# Reading a nanobody's interface with a dirigent protein

The surface this binder covers is a patch of β-strands and neighbouring loops, where nonpolar side chains lie among polar and charged ones. It belongs to a dirigent protein from Nepetoideae, possibly a single domain. The binder is a nanobody, whose three binding loops are called CDR1, CDR2 and CDR3.

Target: MARKLMLFHMLMALSMLTARLEARGKFPIVHFIDAMSRPIDLHIRSGGLSSSAQLQPGQDYGMRLKVDDVHSVMSVCGSTFASFNAYEPARDKGYAAVFWRGSYKGFYMSHNKVHWNLVARWEYE

Starting nanobody: QVQLVESGGGLVQAGGSLRLSCAASGSFYYIIGMGWYRQAPGKERELVAAIRAFGETNYADSVKGRFTISRDNAKNTVYLQMNSLKPEDTAVYYCNFLIISKSGGRLRMKSYWGKGTPVTVSS

In silico complex, binder last:
């Protein structure tokens, strides 16, 4: 019961943060979408700082950028991993958002959720 | 580049306890998971317990309720607390780390295994 309540509060807080970031529109919002049938781990690094999150199937996690630097990601799904730059100033500056969809083949990127490019494939041992 | 050092094995009477430790040292980028396997003479190596980066655990049915896996991320160390030991727990215990490392500018995933630590449970 306490674990389920804690997860609910974390999910609610994350959803509210995502809505706030999208509403501000000044900075690119980086979205990570779990389009698989199992959890996806994210390990994000920028400027010597790091953070981690685990997405559940169907979850959209929005991250607001505070610095205009490369944000690198190492993602794990089961016994596979993928790495990619979730934000690059030269690629992404000037867009309202960057969307990353974790799917069977790996991570697809889009600025508009309409045209998707496969950027990083899942890698094995 | 990655070295695993196991400790804590030995001889113990049935009903006793042991705590195994395994520390990873060397050059690595991220530890995805840690675990303990065991192999008794004439038997295949079997999973005993595993723990992943976000705390998910998995135990063999034969050890549930008696063994507890835990970790200290600051020390890159995994532990196996083994209580209520039985003669059937006699085996060589191996730690296993699934690690991302960076070599030549590339990330690479690899399993690393300890040398093994013998555990003997006498009746």
């Amino acid at each position: 019961m306490a674990r389920k309540l804690m997860l609910f509060h974390m999910l609610m807080a994350l959803s509210m943060l995502t809505a706030r970031l999208e509403a501000r529109g000044k900075f690119p919002i980086v979205h990570f979408i779990d389009a698989m049938s199992r959890p996806i781990d994210l390990h994000i690094r920028s400027g010597g700082l790091s953070s981690s999150a685990q997405l559940q199937p169907g979850q959209d996690y929005g991250m607001r950028l505070k610095v205009d630097d490369v944000h690198s990601v190492m993602s794990v799904c089961g016994s596979t991993f993928a790495s990619f730059n979730a934000y690059e100033p030269a690629r992404d500056k000037g867009y309202a958002a960057v969307f990353w969809r974790g799917s069977y083949k790996g991570f697809y990127m889009s600025h508009n959720k309409v045209h998707w490019n496969l950027v990083a494939r899942w890698e094995y041992e | 580049q990655v070295q695993l050092v196991e400790s804590g094995g030995g001889l113990v009477q049935a009903g006793g306890s042991l705590r195994l430790s395994c520390a990873a040292s060397g050059s690595f980028y991220y530890i995805i998971g840690m675990g303990w396997y065991r192999q008794a003479p004439g038997k295949e190596r079997e999973l005993v317990a595993a723990i992943r980066a976000f705390g998910e655990t998995n135990y063999a049915d034969s050890v549930k309720g008696r063994f507890t896996i835990s970790r200290d991320n600051a020390k890159n160390t995994v532990y196996l607390q083994m209580n209520s030991l039985k003669p059937e727990d006699t085996a060589v215990y191996y730690c296993n780390f699934l690690i991302i490392s960076k070599s030549g500018g590339r990330l690479r995933m690899k399993s690393y295994w300890g040398k093994g630590t013998p555990v003997t449970v006498s009746s």

All structures and outcomes here are model predictions, untested by experiment. Numbering runs sequentially along each chain, without an antibody scheme. Each variant adds mutations to the current lead, the best nanobody so far, and is compared with it.

## Variant 1

Q: Does R52E+E56Q+L98F compromise predicted binding relative to the starting nanobody?

A: Yes, severely. Originally, CDR2's Arg52 hydrogen-bonds to the target's Gly78 backbone and Glu56 to target Gln54, while CDR3's Leu98 has no steady contact. The variant has no reliable pose. Glutamate cannot donate hydrogen bonds as arginine does, which may contribute.

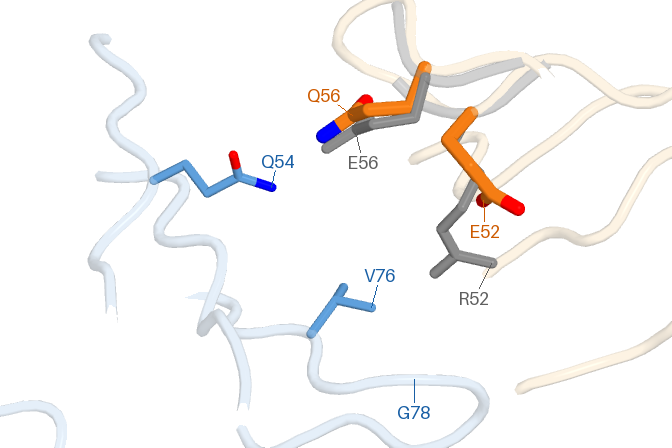
R52E+E56Q laid onto the earlier pose near target Gln54, Val76 and Gly78, with old side chains gray, new ones orange and target residues blue. Dashes in these pictures mark polar contacts in a single prediction; the text follows the consensus of the predictions, so the two can differ.

## Variant 2

Q: Would Y29N+L98W hurt how this binder sticks to the target?

A: Yes, it is predicted to hurt badly. CDR1's Tyr29 rests against target Arg45 and hydrogen-bonds to it. Asparagine offers less surface, and tryptophan adds bulk at 98. Either could matter, but the variant's placement is too uncertain to tell.

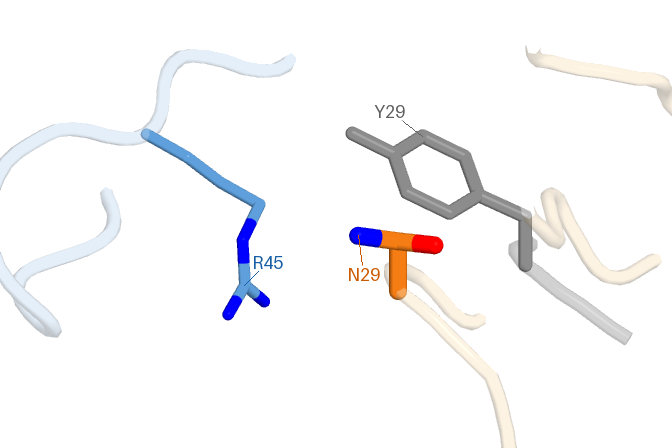
Y29N beside target Arg45.

## Variant 3

Q: What happens to binding when the binder carries L107T+S111P?

A: Predicted binding deteriorates sharply. In CDR3, Leu107 lies against target Phe81, and Ser111 hydrogen-bonds to target Glu125 through both backbone and side chain. Threonine is shorter than leucine and proline cannot donate hydrogen bonds, which may explain why no dependable pose emerges.

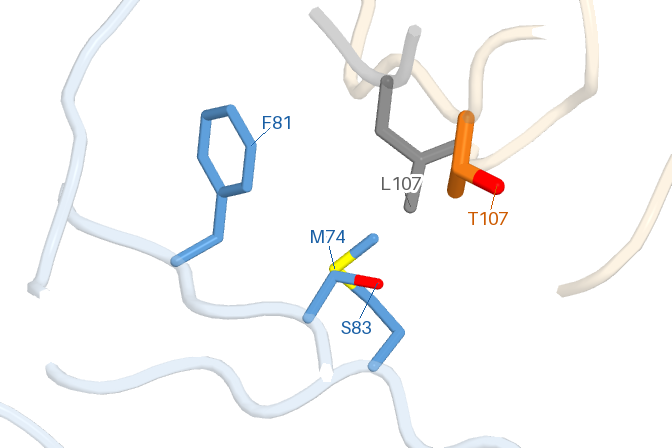
L107T near target Met74, Phe81 and Ser83.

## Variant 4

Q: Weaker or stronger: the binder with Y30F+K102E+M109L?

A: Stronger, in the prediction, and this becomes the current lead. The nanobody shifts position. CDR1's Tyr30 had a hydrogen bond to target His43 and touched Met74; Phe30, lacking the hydroxyl, nestles against target His43, Ile44, Arg45 and Ser50.

In CDR3, Leu109 keeps methionine's contact with target Phe81 but leaves Ser79 and Thr80, and position 102 stays uninvolved. Binder Ile32 and Ile100 reach target His43, while Ile100 and Leu107 leave Phe81. The new seating may help, but no single mutation can be credited.

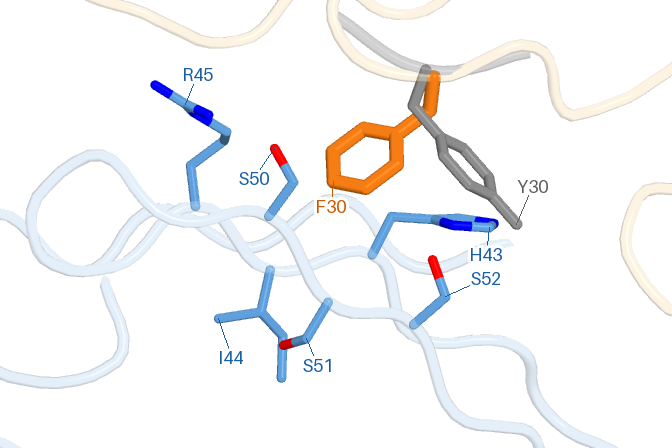
Y30F near target His43, Arg45 and Ser50, with the old binder laid onto the new pose.

## Variant 5

Q: Would you expect A53S+I100V to loosen this binder's hold?

A: No, the modelled hold tightens, and both mutations carry forward. CDR2's Ser53 grazes target His43, as alanine did, and now Asp41 too. CDR3's smaller Val100 gives up target His43 but keeps Met74. Binder Arg106 and Leu107 gain hydrogen bonds to target Ser83, and Leu109 reaches Glu125, so the benefit may come from CDR3 settling differently.

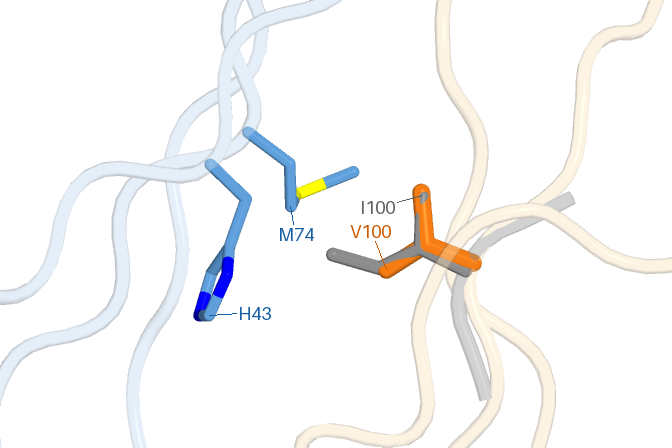
I100V near target His43 and Met74.

## Variant 6

Q: Does G33I+S111R compromise predicted binding relative to the current lead?

A: No, it is an improvement and takes over as the current lead. Ser111's backbone hydrogen bond to target Glu125 gives way to Arg111, which lies along that glutamate and forms a salt bridge. Binder Leu98 also reaches target Phe81. Pairing opposite charges is a plausible cause, though CDR1's Ile33, with no steady target contact, could help by shaping its loop.

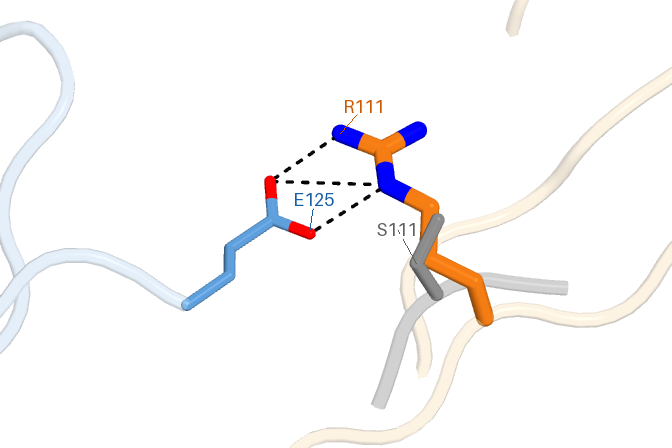
S111R beside target Glu125.

## Variant 7

Q: Would F54E+E56R hurt how this binder sticks?

A: Yes, a large loss is predicted. CDR2's Phe54 covers target Asp41, Ser52, Ala53 and Gln54. Glu54 gives up that packing and brings a negative charge near Asp41, probably causing repulsion. Arg56 also loses glutamate's faint touch on target Gln54.

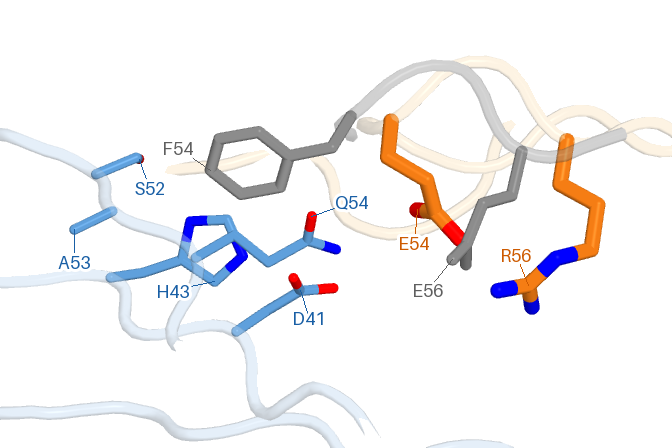
F54E+E56R near target Asp41, Ser52, Ala53 and Gln54.

## Variant 8

Q: What happens to binding with F30M+S53R?

A: It is expected to deteriorate greatly. Met30 keeps the ring's contacts with target His43 and Ser50 but misses Ile44. Arg53 presses on target His43, which serine only brushed, and binder Glu56 hydrogen-bonds to target Gln54. A flexible chain may fill the ring's place poorly, or arginine may crowd the site.

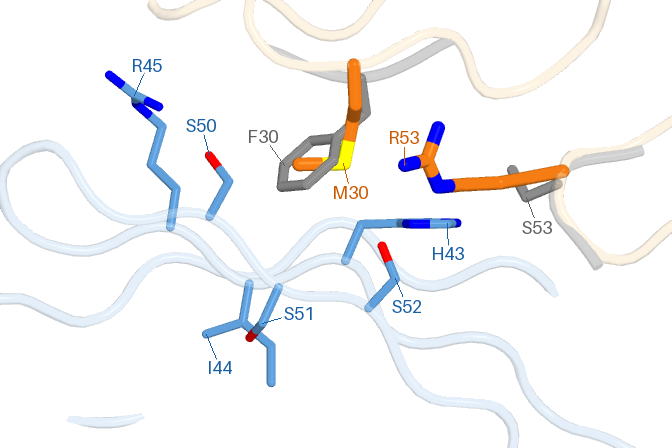
F30M+S53R near target His43, Ile44 and Ser50.

## Variant 9

Q: Weaker or stronger: the binder with I32L+R106S?

A: Neither, as modelled, so the current lead stays. CDR1's Leu32 keeps target His43 and trades Val76 for Phe81. Ser106 drops arginine's hydrogen bond to the target's Ser83 backbone. Meanwhile, binder Phe30 meets target Arg45 and binder Ser53 hydrogen-bonds to target His43. Gains and losses may cancel.

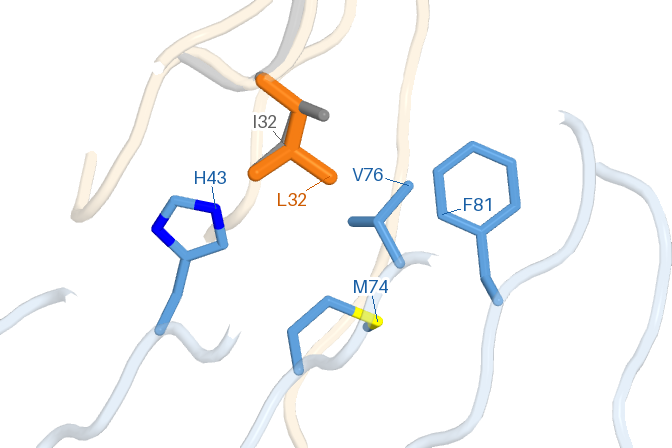
I32L among target His43, Met74, Val76 and Phe81.

## Variant 10

Q: Would you expect Y29L+L107N+R111S to loosen the hold?

A: Yes, the computed hold loosens greatly. Leu29 still touches target Arg45. However, Leu107 sat against target Arg45, Ser72, Val73 and Met74, whereas polar Asn107 merely skims Ser72 and Ser83. Ser111 loses the salt bridge to target Glu125, and binder Leu98 and Leu109 leave target Phe81 and Met74, respectively. CDR3 seems to lose both nonpolar and electrostatic support.

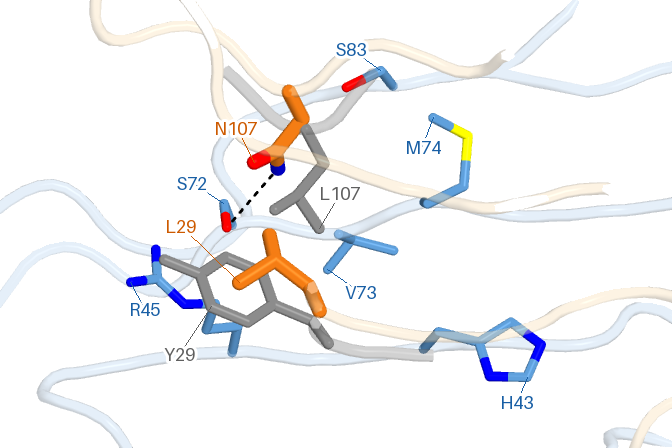
L107N+Y29L near target Arg45, Ser72, Val73 and Met74.

## Variant 11

Q: Does F30G+S53D compromise predicted binding?

A: Yes, heavily. Glycine has no side chain, so position 30 loses target His43, Ile44 and Ser50. Asp53 packs against and hydrogen-bonds to target His43 but sits near the like-charged Asp41. The missing ring and the repulsion are both plausible costs.

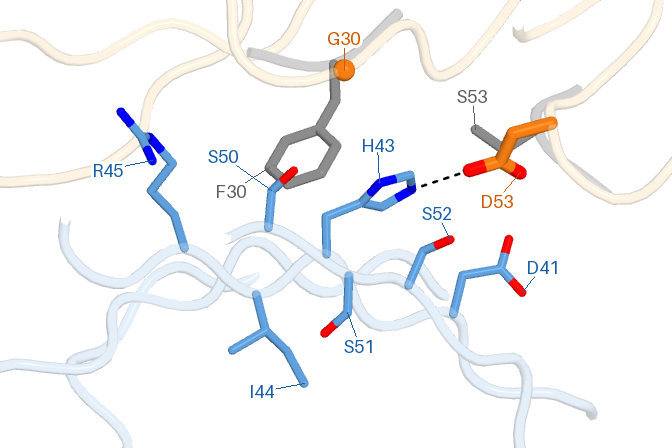
F30G+S53D near target Asp41, His43, Ile44 and Ser50.

## Variant 12

Q: Would I32T+G105K+L109E hurt how this binder sticks?

A: Yes, it is predicted to hurt a lot. Thr32 retains target His43 and Val76, and CDR3's Lys105 brushes target Ser72 and Asn85, where glycine had no steady contact. Glu109 keeps target Phe81 but loses Met74. Polar groups against this nonpolar patch may be costly, even though binder Glu56 gains a hydrogen bond to target Gln54.

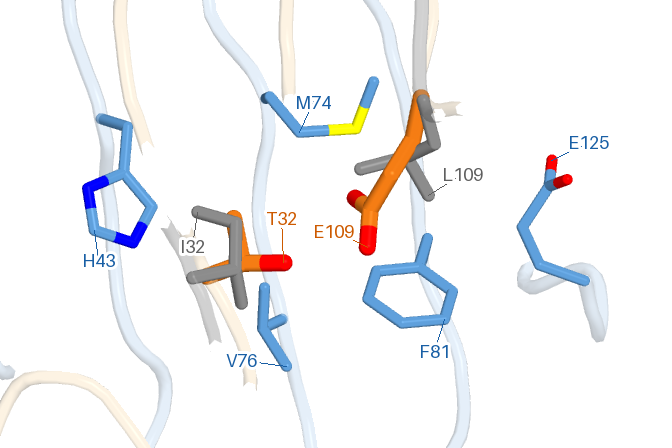
I32T+L109E near target His43, Met74, Val76 and Phe81.

## Variant 13

Q: What happens to binding with R52A+L107V?

A: Modelled binding falls steeply. Ala52 cannot make arginine's hydrogen bond to target Gly78, and the shorter Val107 keeps target Met74 and gains Phe81 but leaves Arg45, Ser72 and Val73. The pose shifts, drawing binder Phe30 off target Ile44 and Ser50, and binder Ile32 off target His43. Shortening these side chains may unseat CDR1 as well.

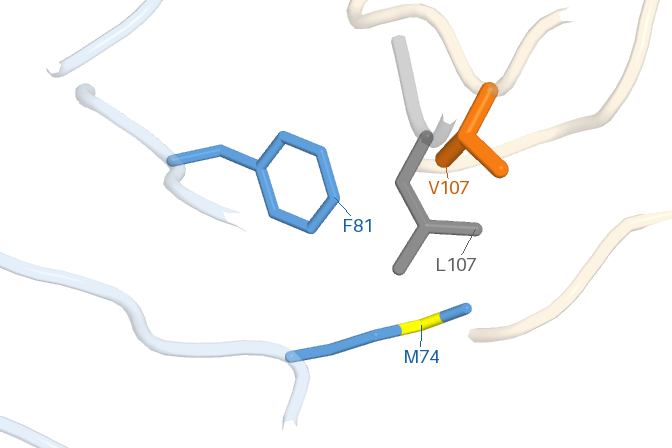
L107V near target Met74 and Phe81, with the old binder laid onto the new pose.

## Variant 14

Q: Weaker or stronger: the binder with G105N+R106K+L109R?

A: Neither; predicted binding is about level, and the current lead stands. Arg109 preserves leucine's contacts with target Met74 and Phe81, adding a salt bridge to Glu123 and a hydrogen bond to the Tyr124 backbone. Its long stem apparently substitutes for leucine. Asn105 grazes target Ser72 and Asn85, but Lys106 loses the bond to target Ser83 and binder Leu98 leaves target Glu125, perhaps offsetting the gains.

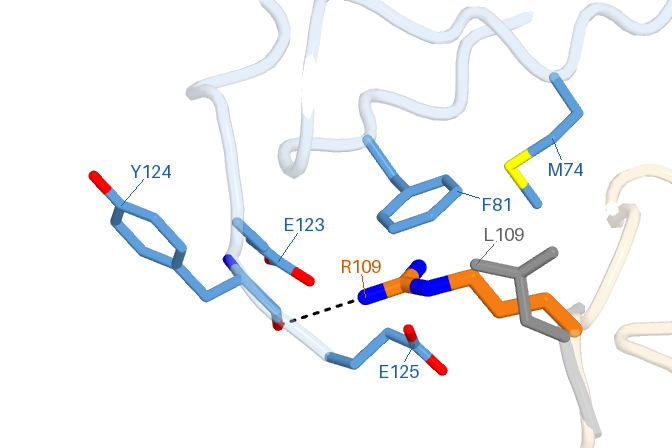
L109R among target Met74, Phe81, Glu123, Tyr124 and Glu125.

## Variant 15

Q: Would you expect F30Y+L109V to loosen the hold?

A: Yes, the prediction is much looser. Tyr30 hydrogen-bonds to target Ser50 and the Ile44 and Ser51 backbones, though it stops packing against Ile44. Val109 keeps target Met74 and Phe81 and adds Glu125. Binder Ile32 leaves target His43, and binder Leu98 leaves target Glu125. These contacts do not readily explain so large a drop.

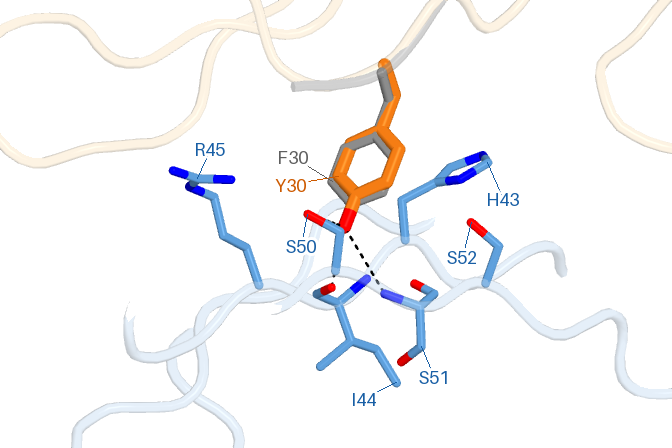
F30Y near target His43, Ile44, Ser50 and Ser51.

## Variant 16

Q: Does F54W+L107Y compromise predicted binding?

A: Yes, drastically. Phe54, beside target Asp41 and Gln54, and Leu107, beside target Val73 and Met74, both become bulkier. Their sites may lack room, but with no trustworthy pose this remains a guess.

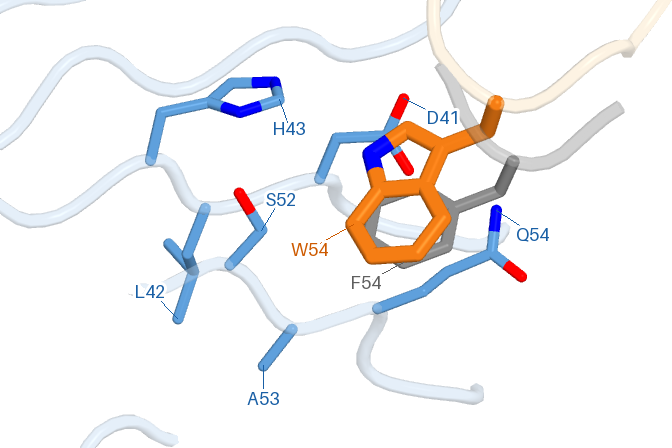
F54W near target Asp41, Ser52, Ala53 and Gln54.

## Variant 17

Q: Would V100Q+R108Y+L109I hurt how this binder sticks?

A: Yes, severe harm is predicted. In the current lead, all these CDR3 positions meet target Met74, Arg108 only faintly, and Leu109 also touches Phe81. A polar amide, a ring and altered branching could each disturb that fit. The variant cannot be placed reliably, leaving the cause open.

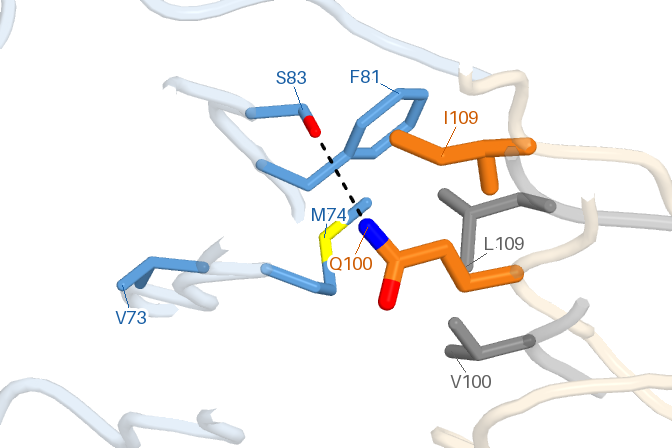
L109I+V100Q near target Val73, Met74, Phe81 and Ser83.

## What this target wants

The best design is variant 6, carrying Y30F+G33I+A53S+I100V+K102E+M109L+S111R. Its interface is confidently modelled, and its predicted binding is far better than the starting nanobody's.

Final nanobody: QVQLVESGGGLVQAGGSLRLSCAASGSFYFIIIMGWYRQAPGKERELVAAIRSFGETNYADSVKGRFTISRDNAKNTVYLQMNSLKPEDTAVYYCNFLIVSESGGRLRLKRYWGKGTPVTVSS

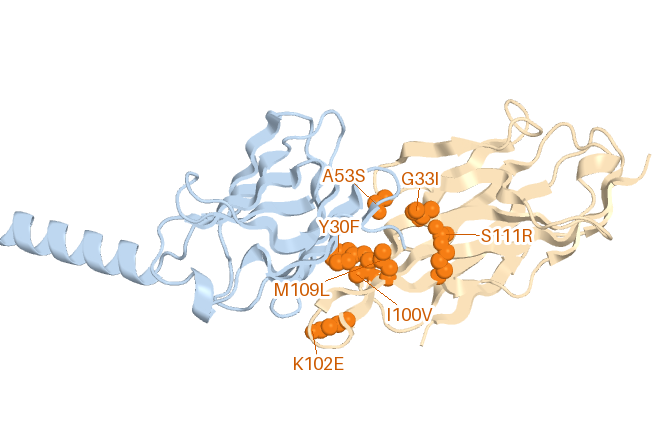
The final complex, with the target pale blue, the binder pale orange and side chains that differ from the start as orange spheres.

Mutations always came in groups, so lessons about single positions are inferences. The predictions favor aromatic rings along the target's strands: binder Tyr29 against Arg45, Phe30 against His43, Ile44 and Ser50, and Phe54 over Asp41 and Ser52 to Gln54.

Around target Met74, Val76 and Phe81, they favor aliphatic side chains: binder Ile32, Leu98, Val100, Leu107 and Leu109. Leucine at 32 and arginine at 109 appear tolerated. At the edges, they favor binder Arg52 bonding to the target's Gly78 backbone and Arg111 pairing with target Glu125, while Arg106 seems replaceable.

They argue against negative charge at binder positions 53 and 54, near target Asp41, against replacing Phe30 or Leu107, and against added bulk at 98. Extra hydrogen bonds are no guarantee of better predicted binding, especially when nonpolar packing is lost.